Scientist: The binder covers a patch where a tail rich in aromatic residues meets several more polar loops. The target is a phage gp6-like head-tail connector protein from Bacillaceae.

Target sequence: MHLKVITEATESAVSVDTVKDYLRIDYSDEDMLIQSMIGASVSHVETFIRRSLAPKTYELTCEVSGLIKLPNPPVTSIEKVTIGGHAINDYMRVPSEPNVLEIPCDDKNLTLEVQYIAGYNKLPKPIEQAVLLLISHFYENREAVIVGTSVVKMPFSVEALLYPYKGWF

Starting minibinder, 67 residues: MTKEELREKMKVVAYKQVDNQGEDLNEEEKLIYQIFLEYLQKMVDEGKEPDKDESLDFVFEELKKRQ

Backbone model:
């Protein structure tokens, strides 16, 4: 199984302006640092909950199976499905689990490719709050930590906000 | 209701609440999600990682108690 990002999100899940309002910052001297902390915090949350926080286009490549769970929900659209290099249209999103595709083929010798869009169009408020809290944590500790060279543990209060979004079902 | 029937209902509730931000939950689905959130709060209070099979068992038993 191989997963590739075809198109990154056009906008960050959380804007610099939103972060500056949250932190009560009126100046632009730290905008690049804030942008870096947004990237790190969004990536960290995405890894923790295994969901895309903003819409991205993915390509999943794997051997054919009758049921395929698409990574990084929520899945918003299926762009293209190919089996052995040939486009098909008779796949189905499972009604009770729309992030799962039912594929009308079980020939494991063939390669399945799925292009799909996944990520929140509107970020849930609890996830937004979790990202902002994590950024605030990094910002308050910035003098002792260089982003990307030190590990800062995700605060337990942030994890609690994210629990409903980890794949329970 | 059997535990397997509840498992399928919980999948639908999760999709409606987590992926679609709470759209169109009926009264039973709202109760299922409320009890699920109670399970999560218990795990937070105990400092434990939530578990899918434990959450199903918890919701199943709580639904029986409230009937």
């Amino acid at each position: 199984m191989h997963l590739k990002v075809i198109t990154e999100a056009t906008e960050s899940a959380v804007s610099v302006d939103t972060v500056k309002d949250y932190l009560r910052i009126d100046y632009s001297d730290e905008d690049m640092l804030i942008q870096s902390m947004i990237g790190a915090s969004v990536s960290h949350v995405e890894t923790f909950i295994r969901r895309s926080l903003a819409p991205k286009t993915y390509e999943l490549t794997c051997e054919v199976s009758g049921l395929i769970k698409l990574p990084n929900p929520p899945v918003t659209s299926i762009e293209k499905v190919t089996i052995g290099g040939h486009a098909i249209n008779d796949y189905m999103r499972v009604p009770s689990e729309p992030n799962v595709l039912e594929i009308p083929c079980d020939d494991k010798n063939l390669t399945l490719e799925v292009q799909y869009i996944a990520g929140y169009n509107k970020l849930p408020k609890p996830i937004e709050q979790a990202v902002l809290l994590l950024i605030s944590h990094f910002y308050e500790n910035r003098e002792a930590v260089i982003v990307g060279t030190s590990v800062v543990k995700m605060p337990f209060s942030v994890e609690a906000l994210l629990y409903p979004y980890k794949g329970w079902f | 209701m059997t535990k397997e029937e509840l498992r399928e209902k919980m999948k639908v509730v999760a999709y409606k609440q987590v992926d679609n931000q709470g759209e169109d939950l009926n009264e039973e689905e709202k109760l299922i999600y409320q009890i699920f959130l109670e399970y999560l709060q218990k795990m937070v209070d105990e400092g434990k990682e939530p578990d899918k099979d434990e959450s199903l068992d918890f919701v199943f038993e709580e639904l029986k108690k409230r009937q």

Colleague: The structures and effects we discuss are computed predictions, plausible but unverified by measurement. The binder's first helix crosses the target's loops, while its second and third meet the end of the target chain, around Tyr163, Trp168 and Phe169. Each mutant is compared with the reference, the best design so far.

Scientist: M10L: good idea or bad idea for binding?

Colleague: Neither, really. Predicted binding holds steady, so Met10 stays. In the first helix, either greasy side chain rests against target Phe169. Binder Lys52 loses its hydrogen bond to that residue's backbone, at no apparent cost.

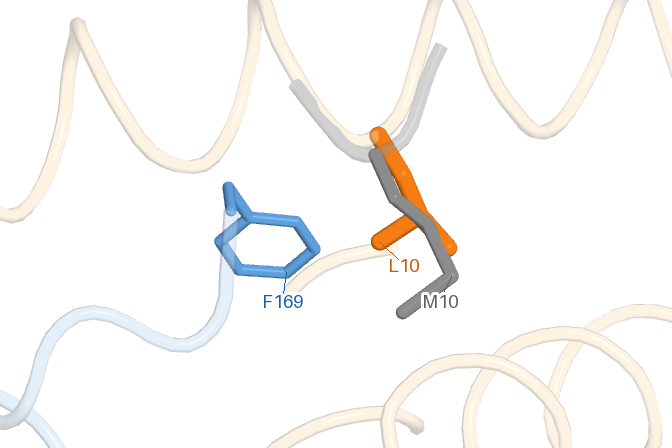
M10L beside target Phe169, with the old side chain gray, the new one orange and target residues blue. Only one of the repeated predictions is pictured each time, with dashes for its possible hydrogen bonds; the text counts only contacts that most of the models share.

Scientist: Is Y15L harmful or helpful to the complex?

Colleague: Harmful, by prediction. Tyr15, in the first helix, lies against target Pro98, and aromatic rings pair well with proline. With leucine the model cannot place the binder reliably, so the new contacts are unknown.

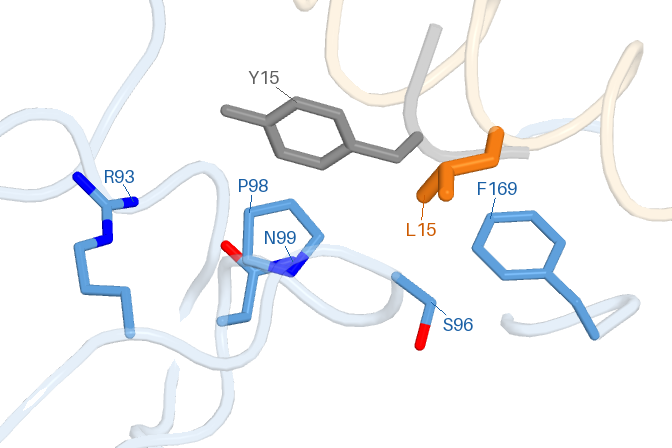
Y15L with target Ser96, Pro98 and Asn99.

Scientist: True or false: V44F binds less tightly than the reference.

Colleague: False; it is predicted to bind more tightly, and becomes the reference. Val44, in the second helix, touches target Phe156 and Tyr163. Phenylalanine also reaches Glu159 and Ala160, probably covering that helical face more fully. Binder Lys48 gains a backbone hydrogen bond to Tyr163, though binder Phe36 and Leu40 give up some packing.

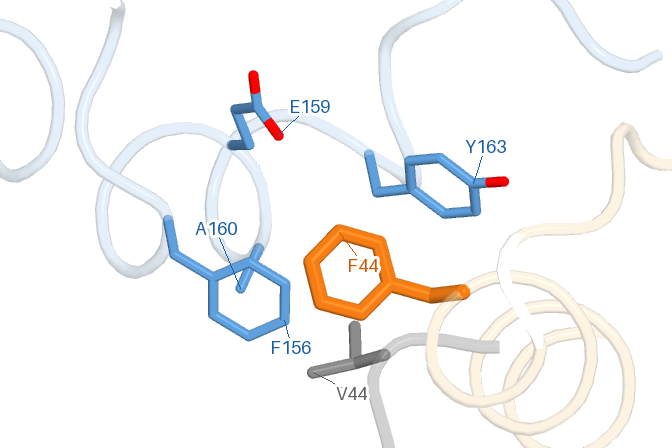
V44F with target Phe156, Glu159, Ala160 and Tyr163.

Scientist: Is Y15N an upgrade?

Colleague: No, a predicted downgrade. Asparagine still touches target Pro98, but binder Val12 leaves target Ser96, and binder Gln21 leaves target Lys122 and Pro124, with binder Asn20 taking over the Lys122 hydrogen bond. Since greasy and polar replacements both fall short, the broad ring probably matters.

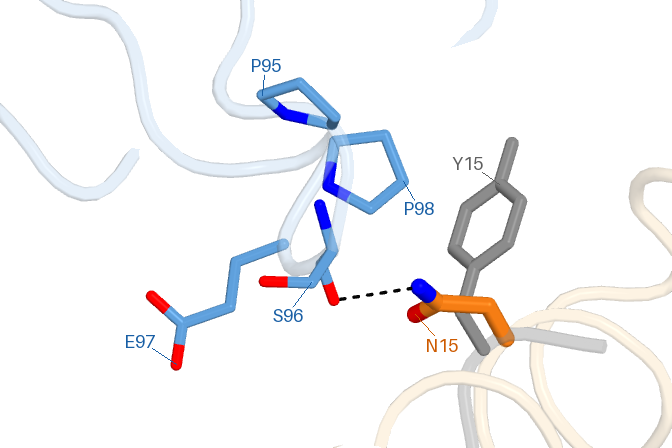
Y15N with target Pro95, Ser96, Glu97 and Pro98.

Scientist: Does V12N+M43L improve binding?

Colleague: No, the model sees a regression. Val12, in the first helix, touches target Ser96, and Met43, in the second, grazes target Tyr163. Neither new side chain keeps a lasting contact, although binder Phe36 returns to target Trp168. Either replacement could be responsible.

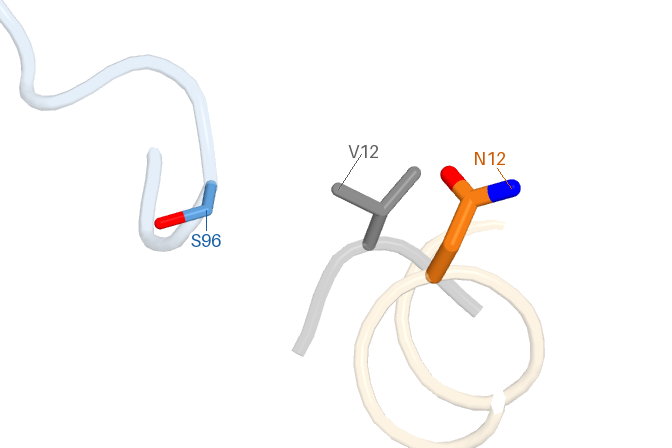
V12N beside target Ser96.

Scientist: True or false: A14L+L25P would favor binding.

Colleague: True, by prediction, and both carry forward. At position 14, in the first helix, leucine offers target Phe169 more greasy surface than alanine does. Position 25 stays off the target, though proline might stiffen its loop. Binder Asn20 gains contacts with target Tyr120 and Lys122, while several along the first helix are lost. Neither replacement can take sole credit.

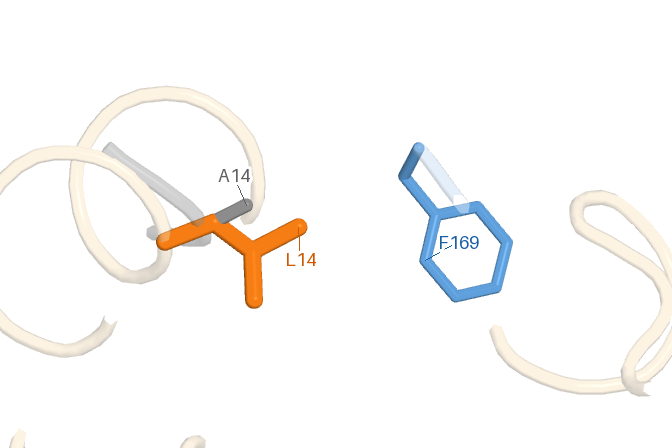
A14L beside target Phe169.

Scientist: Q21T+P50Q: good idea or bad?

Colleague: Bad; predicted binding drops sharply. Both sit in binder loops. Gln21 only brushes the target around Pro74, and threonine lets go. Pro50 nestles against target Tyr163 and Trp168, whereas glutamine touches Gly167 and makes a backbone hydrogen bond to Tyr163. Binder Phe36 and Lys52 also leave target Phe169. Losing proline's fit against the rings is a plausible cause, but this pair cannot isolate it.

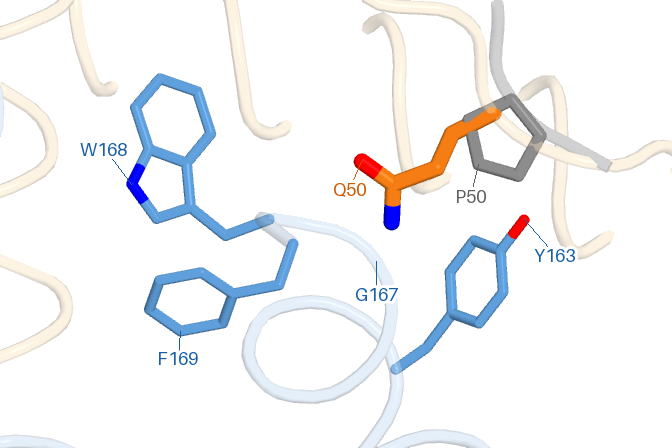
P50Q with target Tyr163, Gly167, Trp168 and Phe169.

Scientist: Is L14P harmful or helpful?

Colleague: Very harmful, the model suggests. Leu14 rests on target Phe169, while the proline mutant has no trustworthy placement. Proline lacks the backbone NH that a helix needs, so it probably distorts the first helix.

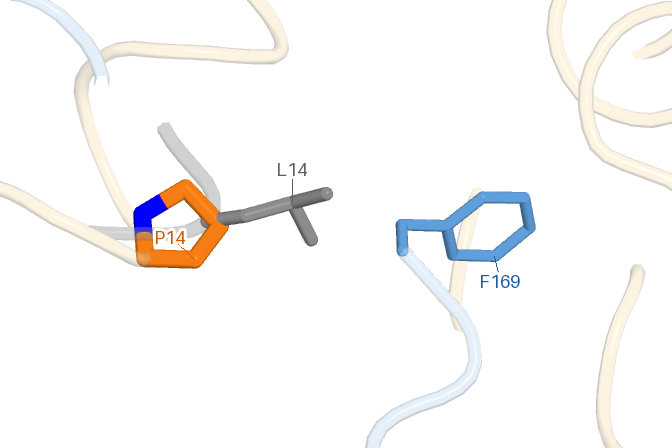
L14P near target Phe169, with the mutant laid onto the earlier design's pose.

Scientist: True or false: V18W binds less tightly than the reference.

Colleague: True, much less tightly by prediction. Val18, in the first helix, touches target Tyr165 and makes a backbone hydrogen bond to target Tyr120. Tryptophan keeps both, adds hydrogen bonds with target Arg51 and Pro164, and leans on Pro164 and Phe169. Those contacts don't explain the loss; perhaps the ring is too bulky to fit without strain.

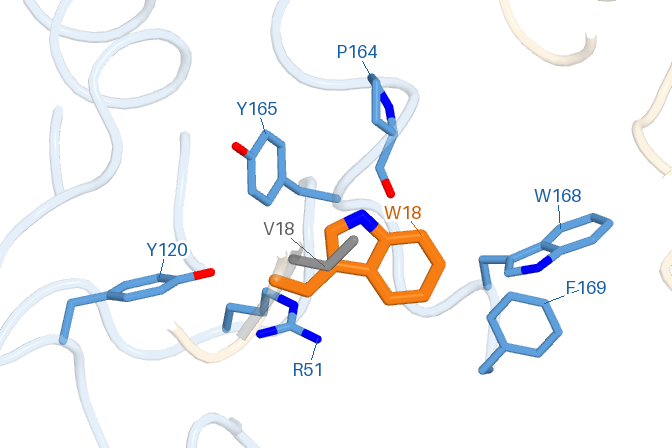
V18W with target Arg51, Tyr120, Pro164, Tyr165 and Phe169.

Scientist: Is K52M an upgrade?

Colleague: No, it's a computed downgrade. Lys52, in the third helix, lies along target Phe169, and so does methionine, so the contacts offer no explanation. Phe169 ends the target chain, and a polar tip may suit its carboxylate or the surrounding water.

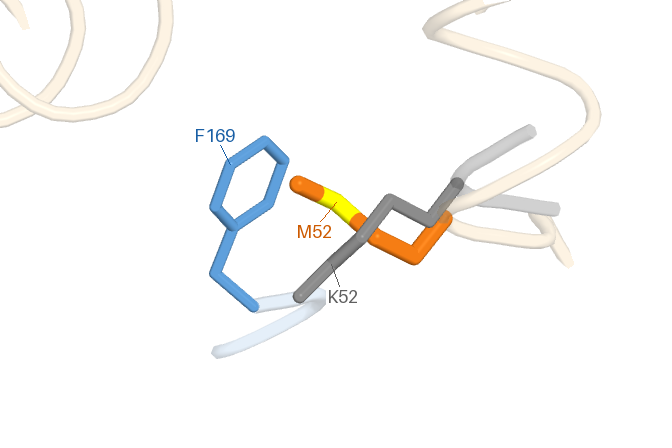
K52M beside target Phe169.

Scientist: Does K52Q represent an improvement?

Colleague: No; predicted binding is neither better nor worse, and Lys52 stays. Glutamine keeps the contact with target Phe169, binder Ser55 settles against it too, and binder Lys11 forms a salt bridge with target Glu97. Position 52 may need polarity more than charge.

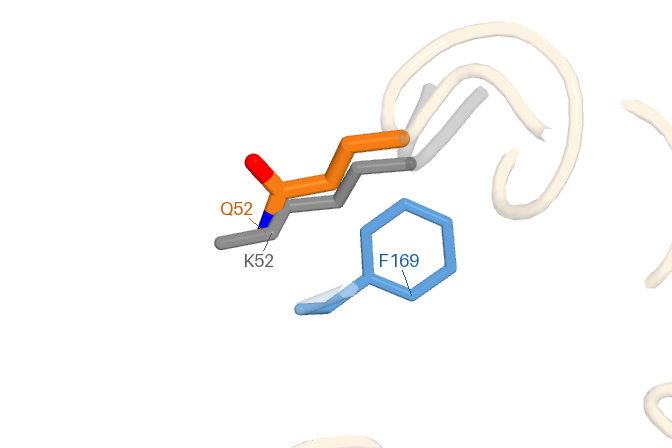
K52Q beside target Phe169.

Scientist: True or false: S55I would favor binding.

Colleague: True in the model, making it the new reference. Ser55, in the third helix, hardly reaches target Phe169. Isoleucine meets both Trp168 and Phe169, probably shielding their rings from water. Binder Met10 replaces Phe36 against Phe169, and binder Lys11 pairs with target Glu97.

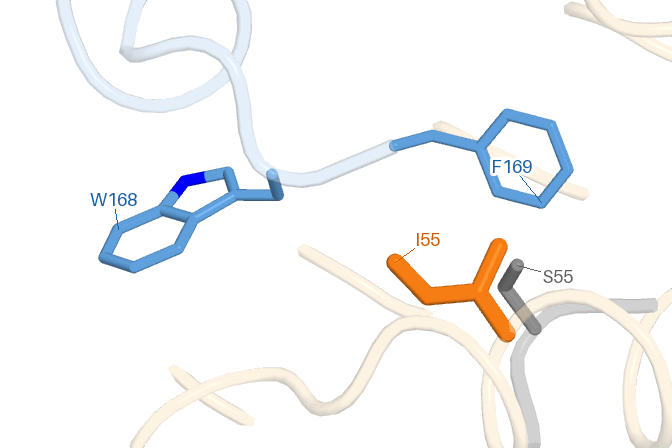
S55I with target Trp168 and Phe169.

Scientist: K11R: good idea or bad?

Colleague: Neither; expected binding barely moves, so Lys11 remains. From the first helix, both long, positive side chains lie along target Ser96 and Glu97 and form the salt bridge with Glu97.

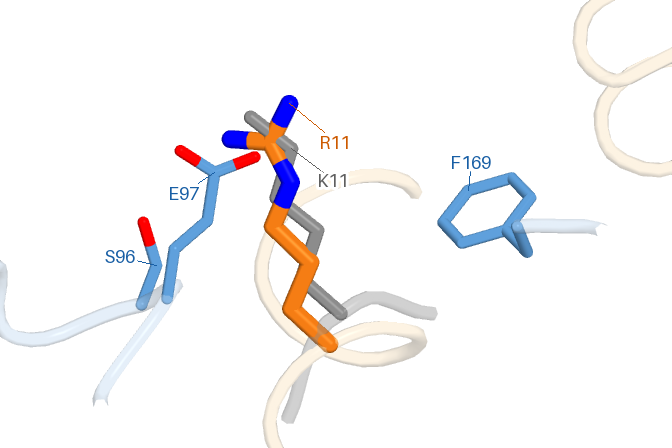
K11R with target Ser96, Glu97 and Phe169.

Scientist: Is I55W harmful or helpful?

Colleague: Predicted to be severely harmful. Tryptophan keeps target Phe169 but loses isoleucine's contact with Trp168, and binder Lys52 comes off Phe169. The large, flat ring probably cannot tuck in where isoleucine does.

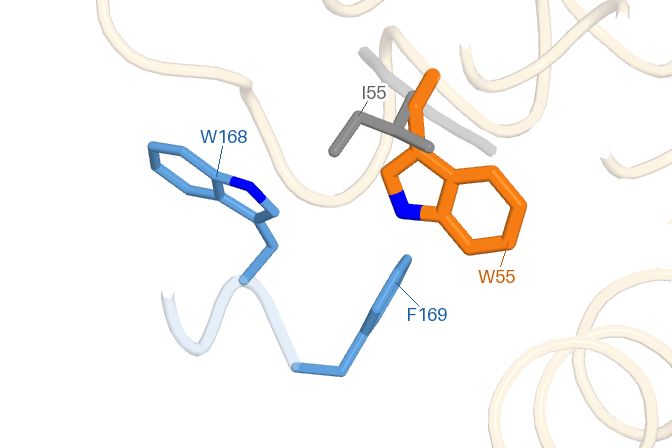
I55W with target Trp168 and Phe169.

Scientist: True or false: V18I binds less tightly than the reference.

Colleague: False; computed binding is tighter, and Ile18 joins the reference. It keeps valine's contacts with target Tyr120 and Tyr165 and extends to Pro164. Tryptophan reaches Pro164 as well, so the benefit probably lies in filling the space with very little added bulk.

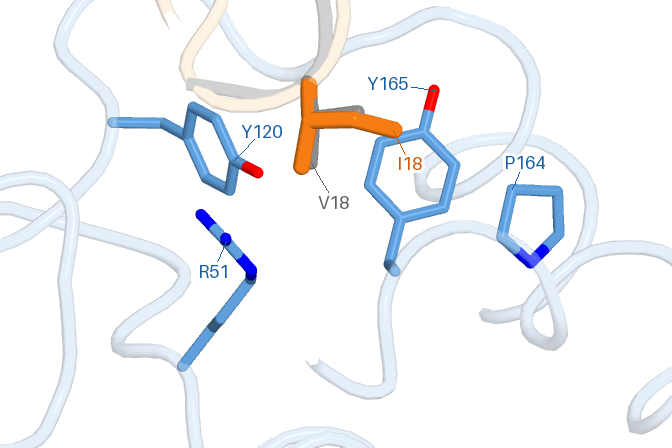
V18I with target Arg51, Tyr120, Pro164 and Tyr165.

Scientist: Is I55F an upgrade?

Colleague: No, a steep predicted downgrade. Like tryptophan, phenylalanine holds target Phe169 but misses Trp168, and here binder Met10 leaves Phe169. Shape seems to matter at this position as well as greasiness.

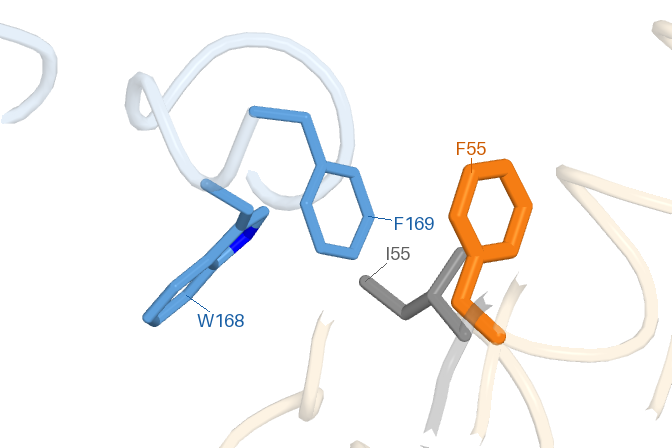
I55F with target Trp168 and Phe169.

Scientist: Does F44A improve binding?

Colleague: No, it's a predicted regression. Alanine only skims target Phe156 and Ala160, giving up the ring's contacts with Glu159 and Tyr163. Farther off, binder Glu8 and Lys11 leave target Ser96, though a few other contacts appear. With valine also trailing phenylalanine, this site appears to reward a large side chain.

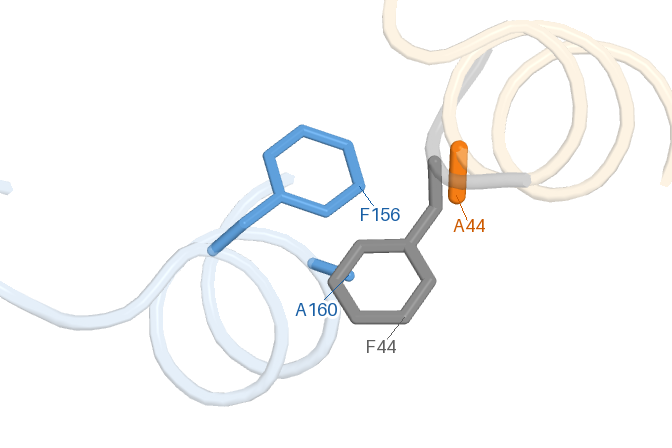
F44A with target Phe156 and Ala160, with the old binder laid onto the new pose.

Scientist: Which design comes out best overall?

Colleague: The one carrying A14L+V18I+L25P+V44F+S55I. Its predicted binding is far better than the starting design's, and the model is confident about its interface.

Final sequence: MTKEELREKMKVVLYKQIDNQGEDPNEEEKLIYQIFLEYLQKMFDEGKEPDKDEILDFVFEELKKRQ

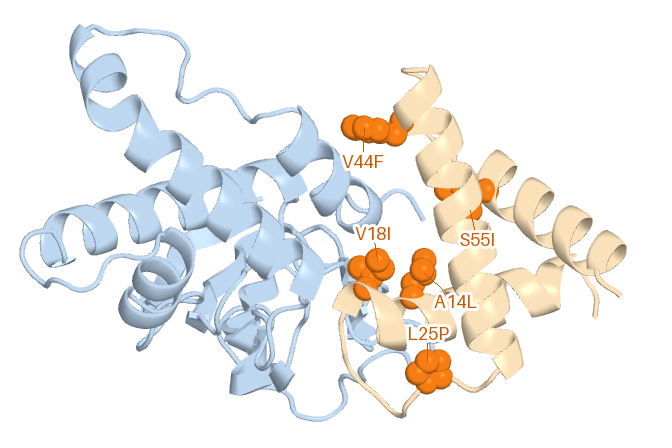
The final complex, with the target pale blue, the binder pale orange and side chains that differ from the start as orange spheres.

Scientist: So what does this target want from a binder?

Colleague: The predictions favor greasy side chains sized to each site along the target's tail. Binder position 44 suits a phenylalanine spanning target Phe156 to Tyr163. Isoleucine suits both position 18, against target Pro164 and Tyr165, and position 55, against target Trp168 and Phe169. Binder Leu14, Leu40 and Pro50 add to that cover, though none is tested cleanly for its packing. Position 10 accepts methionine or leucine, and position 52 lysine or glutamine.

Across the target's loops, the predictions favor binder Tyr15 against Pro98, and accept either lysine or arginine at position 11 facing Glu97. Binder Asp19 forms a salt bridge with target Arg51, but is never varied.

They disfavor aromatic rings at binder position 55, tryptophan at 18, proline at 14, methionine at 52, and smaller side chains at 15 or 44. The paired replacements V12N+M43L and Q21T+P50Q are also predicted to weaken binding.